Our starting design was a 118-residue nanobody, and its target was a Nif11-like leader peptide family natural product from Cyanobacteriota.

Target sequence: MVSQAAQEFNAKVAESLELREKLKTAQSPIELLALAKAYGFELTGDDLKEIAQKAYHQWFVHLSDKTRPFFEKAHSTAELNQKLKTSQTPVEVVDLAKAYGFEFTEADLKLAAIAAESVEGFSFEKLWFRQLGLIS

Starting nanobody: QVQLVETGGGLVQAGGSLRLSCATSGFNIRLQDMGWYRQAPGKERELVASITTDGSTNYADSVKGRFTISRDNAKNTISLEMNSLKPDDTAVYYCNIIVEGLIGPDNWGQGTQVTVSS

Computed backbone of the complex, before any changes:
């Protein structure tokens, strides 16, 4: 069941161009929390998890067969997830994937980033891909 | 306006004690699980202590019984009391929120250096 705070935050994101533009400049989960608080939403860790799970699912179903298995593994494996979070370049992500037995190119990764742009509302994947320089 | 500021580090002899503090601003820690991490040179950052919103704590085996995490929601701070320090505890210490399962960028402060001499 989706929490009311998470639902109301996502609805505000959908209706407010100002909030959507500010979300593009958020560079961390704590910046998201601060921005949400400024708009009257006190999000809990469970709210963040719920928002993240919804966005992940919307993104995941649009991934190609080349990258989907890697991101599925990263989602279910804490050690890999941690390493992925600290990657700073697309090459580092590709090299990490290869170390875990997944082969894809930077171009394949770019397609995964483009898929994230189609997710409505807030998405940590969009923040991450923006940080990697793969979307704007 | 969003910050994580770690303080309280320093140089201490083995067997000594330090108390680290993490001042947070821009969000309400009472709504978040919080943790202390450390990173030694050439090693990955590791979680050493965590505290939930309801006050439950968990510790890495290497620090269990020696470190104590606490939170002060009114001051928007968390602390790490470190006793019986060992040279292996030498690292930069960082605080952060804990949100499992996220793929996303790091949101770290500058950290505070702890150096334990033998």
């Amino acid at each position: 069941m989706v929490s009311q705070a998470a639902q109301e935050f996502n609805a505000k994101v959908a209706e407010s161009l100002e909030l959507r533009e500010k979300l593009k400049t958020a560079q961390s989960p704590i910046e998201l929390l601060a921005l949400a608080k400024a708009y009257g939403f006190e999000l809990t860790g469970d709210d963040l998890k719920e928002i993240a799970q919804k966005a992940y699912h919307q993104w995941f179903v649009h991934l190609s067969d080349k990258t989907r298995p890697f991101f599925e593994k990263a989602h279910s494996t804490a050690e890999l997830n941690q390493k992925l979070k600290t990657s700073q370049t697309p090459v580092e992500v590709v090299d990490l994937a290869k170390a875990y037995g997944f082969e894809f190119t930077e171009a394949d990764l770019k397609l995964a980033a483009i898929a994230a742009e189609s997710v409505e509302g807030f998405s940590f994947e969009k923040l991450w891909f923006r940080q990697l320089g793969l979307i704007s | 306006q969003v910050q994580l500021v770690e303080t309280g580090g320093g140089l201490v002899q083995a067997g000594g004690s330090l108390r680290l503090s993490c001042a947070t601003s821009g969000f309400n820690i009472r709504l978040q699980d919080m943790g202390w991490y450390r990173q030694a040179p050439g090693k990955e950052r590791e979680l050493v202590a965590s505290i939930t919103t309801d006050g439950s704590t968990n510790y890495a085996d290497s620090v269990k019984g020696r470190f104590t995490i606490s939170r002060d929601n009114a001051k928007n701070t968390i602390s790490l009391e470190m006793n019986s320090l060992k040279p292996d505890d030498t690292a930069v210490y960082y605080c952060n929120i804990i949100v499992e399962g996220l793929i996303g960028p790091d949101n770290w402060g500058q950290g505070t250096q702890v150096t334990v001499s033998s």

All structures and binding outcomes here were computed, not measured. Numbering runs sequentially along each chain, without an antibody scheme.

The nanobody gathered V2, L4, F27, I97 and N107 around the target's I30. In CDR1, L31 and Q32 hydrogen-bonded to the backbone of a target loop, at G45 and L43 respectively. In CDR3, V99, L102 and I103 rested against the target's L48, F124 and W128. Each variant was built on the best design so far, which we'll call the working design.

## Q32Y and G104Q

Q32Y with G104Q left the predicted hold on the target looser than at the start. Y32 kept the hydrogen bond to target L43, and Q104 reached target K85 and F124, but binder F27 came off target L33. The bulkier side chains may have disturbed the fit.

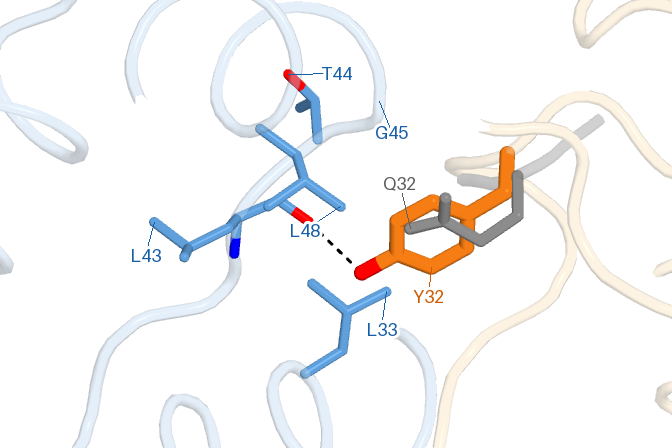
Q32Y beside target L33, L43, T44 and G45, with the old side chain gray, the new one orange and target residues blue. The close-ups each come from a single predicted structure, whose polar contacts are dashed; a bond that most other predictions lack is treated as absent in the text.

## V99T and L102D

V99T with L102D appeared inconsequential for predicted binding. T99 nearly let go of target L48, while D102 stayed against target F124 and added a backbone hydrogen bond to target K85. Loss and gain perhaps cancelled, and neither change was kept.

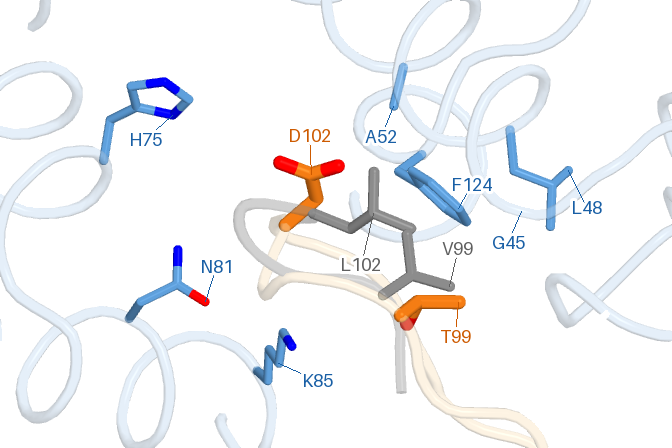
V99T and L102D with target L48, K85 and F124.

## G104A and D106E

Against the working design, G104A with D106E likely won on binding, by prediction. Glycine had only grazed the target, whereas alanine met its P29 and F124. The longer E106 formed a salt bridge with target K85 and a hydrogen bond with target Q82. Either change could explain the gain, and both were carried forward.

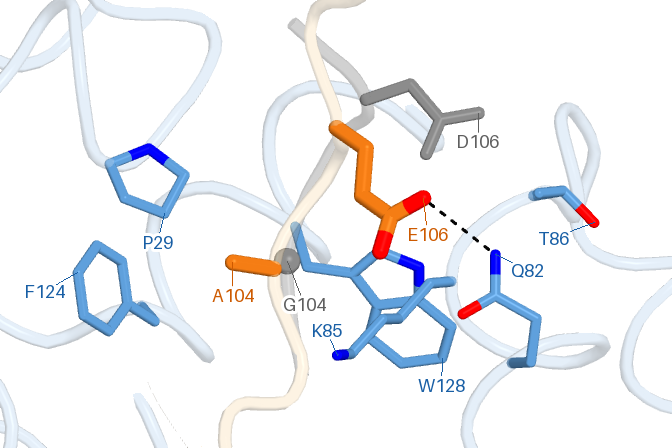
G104A and D106E among target P29, Q82, K85 and F124.

## L31I, N96I and L102Q

Next came L31I, N96I and L102Q, which seemed to hurt modelled binding badly. I31 and Q102 preserved their predecessors' contacts, and position 96 had hardly touched the target anyway. Elsewhere, binder Q32 lost a hydrogen bond to target G45, and binder I97 left target P29. Those shifts don't readily explain so large a drop.

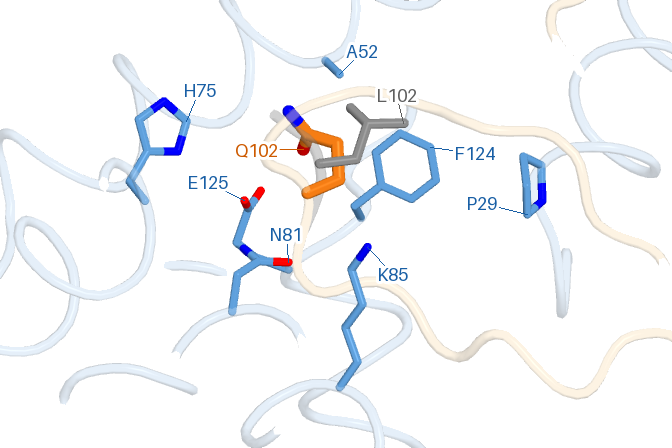
L102Q near target A52, N81, K85 and F124.

## N96I, G101Q and I103S

In simulations, the variant with N96I, G101Q and I103S bound far less favorably than the working design. It could not be placed reliably, so its contacts were unknown. I103 had lain against target L84 and W128, a greasy surface that a small, polar serine would probably suit poorly.

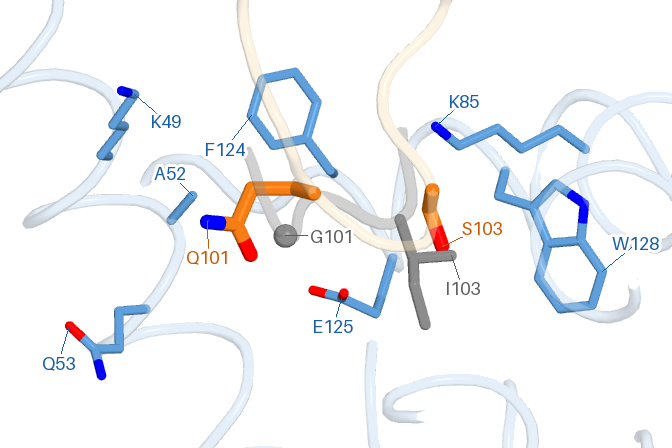
G101Q and I103S, tentatively placed, with target A52, F124 and W128.

## L31V and Q32G

With L31V and Q32G applied, expected binding was sharply reduced, and no trustworthy arrangement emerged. The original pair had gripped the target loop from E42 to G45. Shortening both side chains, with glycine's added flexibility, may have undermined that grip.

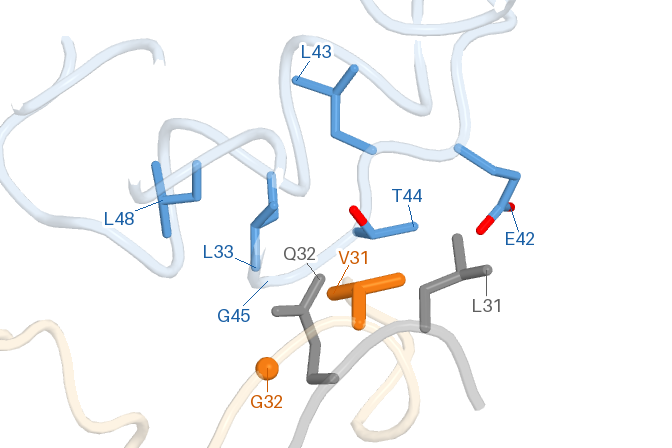
L31V and Q32G, tentatively placed, beside target L33 and E42 through G45.

## N96D and I97L

N96D with I97L loosened the computed hold relative to the working design. L97 added target L33 to its contacts, but D96 found no steady partner. Binder V99 slipped off target L48, and the salt bridge to target K85 disappeared, so a local gain apparently came with costs elsewhere.

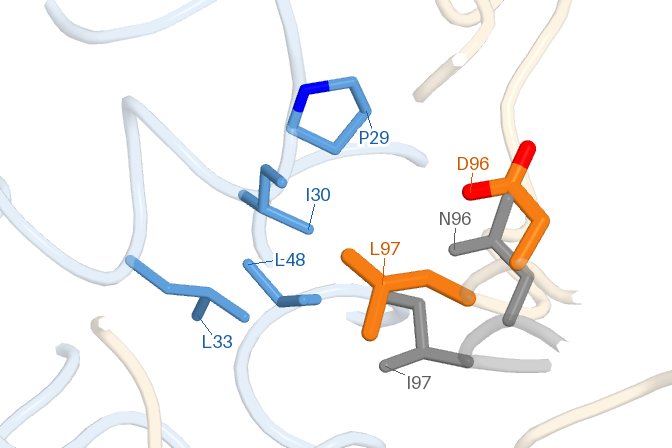
N96D and I97L near target P29, I30, L33 and L48.

## F27Y and R30Y

F27Y with R30Y appeared detrimental to predicted binding. Y27 held on to target I30 and L33 and added A34. R30 had brushed target E42, while Y30 made no lasting contact. Removing a positive charge near that glutamate may have mattered, though the bridge to target K85 was lost here too.

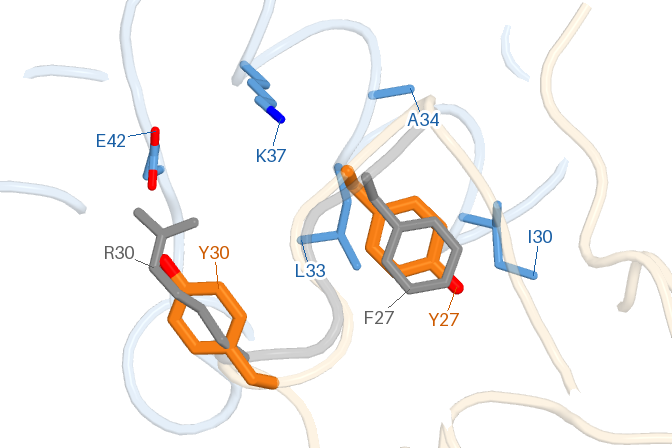
F27Y and R30Y with target I30, L33, A34 and E42.

## Q32D and N107K

Q32D with N107K likely lost to the working design on modelled binding. D32 gave up target L33 and the hydrogen bond to L43, keeping only the one to G45. K107 traded a hydrogen bond with target E31 for contact with both I30 and E31. A short, charged aspartate beside a hydrophobic patch was a plausible liability.

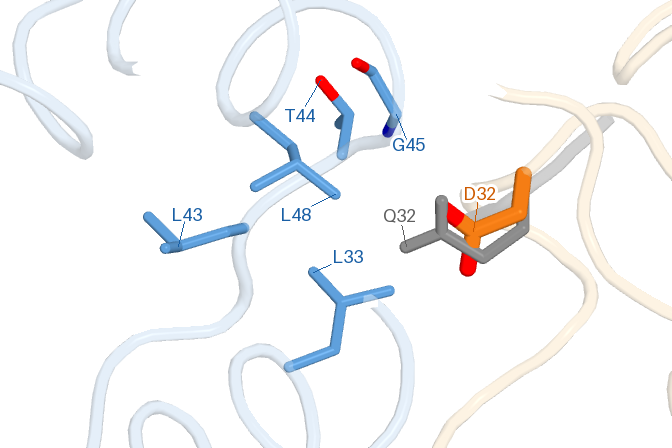
Q32D beside target L33, L43 and G45.

## G26S and F27G

As for G26S with F27G, the pair seemed to hurt computed binding. Position 26 stayed at the fringe, but removing the F27 ring removed its contacts with target I30 and L33, probably leaving that patch less well covered. The bridge to target K85 also broke.

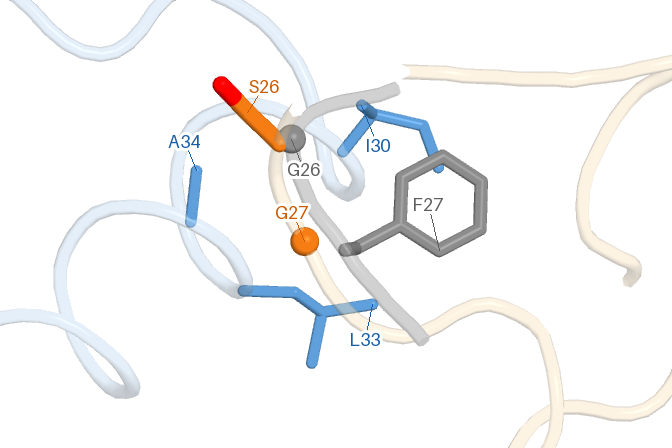
G26S and F27G near target I30, L33 and A34.

## F27D, L31I and N96D

The variant with F27D, L31I and N96D bound far less favorably in simulations than the working design. There was no dependable structure to inspect. Putting a charge where F27 had covered target I30 and L33 could have been costly, but the other two changes had also appeared in weaker variants.

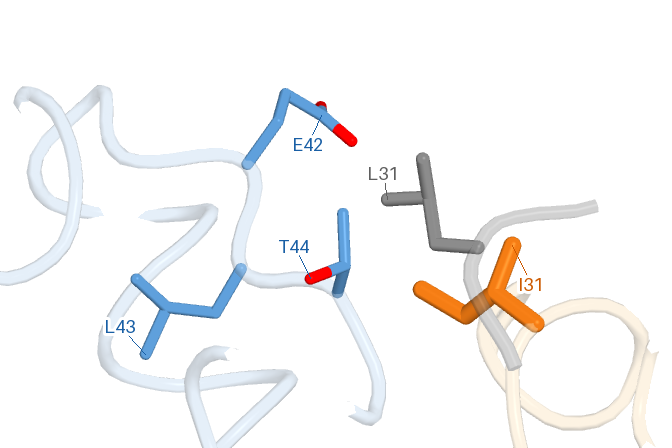
L31I, tentatively placed, with target E42, L43 and T44.

## I103F and N107K

With I103F and N107K applied, binding was predicted to be enhanced. I103 had met target L84 and W128, whereas the broader phenylalanine spanned A74, N81, L84 and E125. K107 lay along target I30 and E31, bringing positive charge near an acid. Since N107K had lost alongside Q32D, it was no guarantee of improvement. Both changes joined the working design.

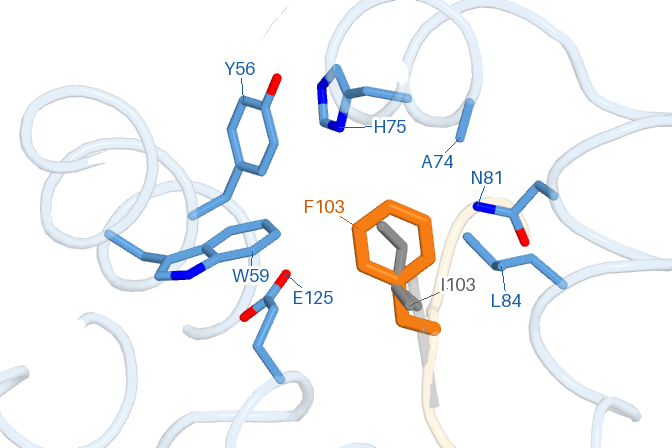
I103F among target A74, N81, L84 and E125.

## F27Y, Q32L and F103Y

F27Y, Q32L and F103Y left the predicted hold about as it was. L32 kept target L33 but lacked glutamine's hydrogen bond to target L43, which now bonded to Y27. Y103 settled among target aromatics, including W59, F71 and W128, while binder L102 lost target P29 and F124. These trades may have balanced, and the working design stood.

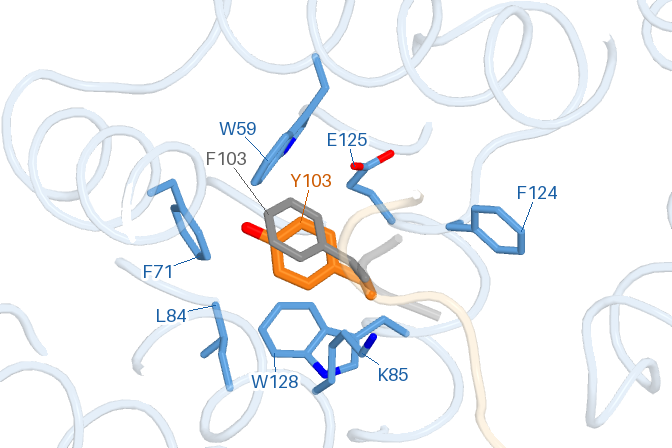
F103Y among target W59, F71, L84, F124 and W128.

## Q32F and V99I

Q32F with V99I appeared strongly detrimental to modelled binding. F32 touched target L33 and G45 without the bond to L43, and I99 left target L48 and K49 for P29. Binder L102 also shifted off target P29 and F124. The extra bulk may have displaced both binding loops.

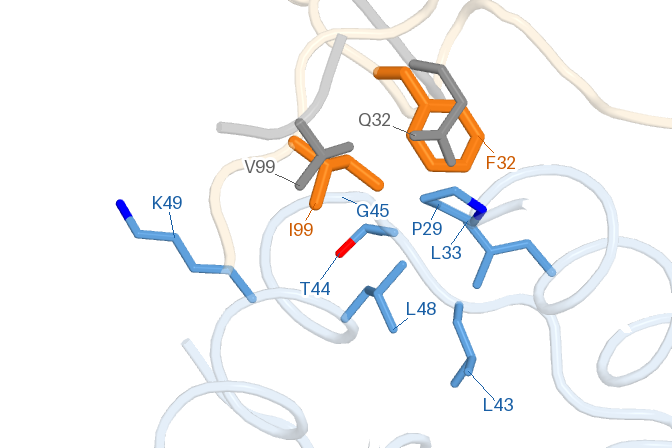
Q32F and V99I with target P29, L33, G45, L48 and K49.

## Q32L, P105I and E106D

Against the working design, Q32L, P105I and E106D likely won on predicted binding. I105 exchanged proline's contacts with target W128 and Q131 for K85 and T86. Restoring D106 cost the salt bridge, but target K85 gained contact with binder F103 and a hydrogen bond with the backbone of binder A104. L32 retained only target L33. The new fit around K85 perhaps outweighed the lost polar bonds, and all three changes were kept.

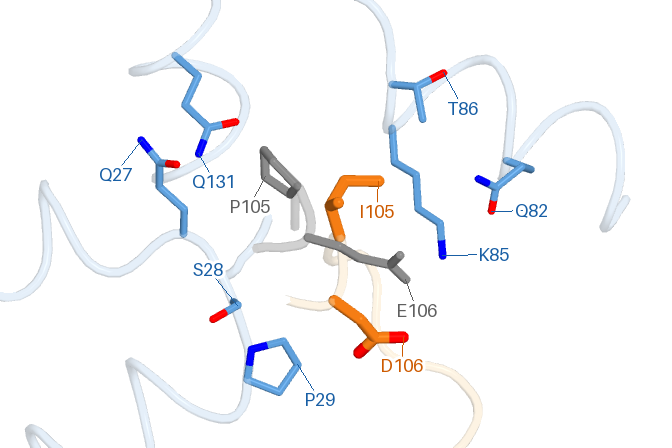
P105I and E106D near target S28, P29, K85, T86 and Q131.

## What the target wants

That last variant was the best overall, predicted to bind far better than the start, with a confidently modelled interface. It carried Q32L, I103F, G104A, P105I and N107K.

Final nanobody: QVQLVETGGGLVQAGGSLRLSCATSGFNIRLLDMGWYRQAPGKERELVASITTDGSTNYADSVKGRFTISRDNAKNTISLEMNSLKPDDTAVYYCNIIVEGLFAIDKWGQGTQVTVSS

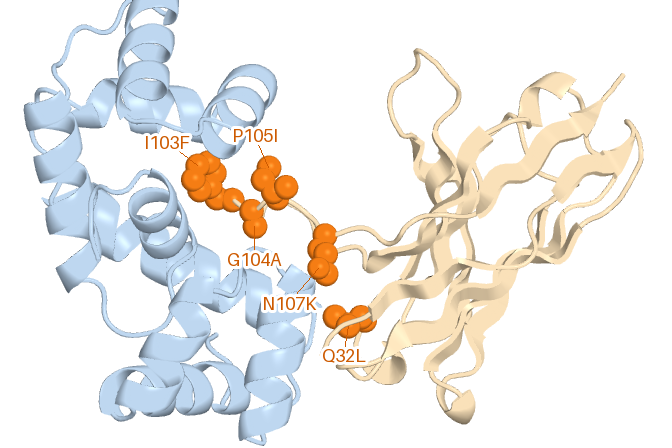
The whole final complex, with the target pale blue, the binder pale orange and side chains that differ from the start as orange spheres.

So what should we take away? Changes always came in groups, which makes each lesson an inference. The predictions favor hydrophobic cover over target I30 and L33, supplied by binder V2, L4, I97, an aromatic ring at 27 and a medium-sized, uncharged residue at 32. Leucine or glutamine served at 32, while variants with glycine, aspartate or an aromatic there fared worse.

In CDR3, they favor a nonpolar stretch: V99 and L102 against target L48 and K49, an aromatic at 103 against target L84 and W128, a small alanine at 104 against target P29 and F124, and isoleucine at 105 against target K85 and T86. There was some tolerance, since T99 with D102 tied, and the salt bridge from 106 proved dispensable. Positive charges at binder 30 and 107 complement target E42 and E31.

Finally, the predictions argue against removing the ring at binder 27 or replacing binder L31 or N96. Every variant that did so lost ground, even though N96 scarcely met the target.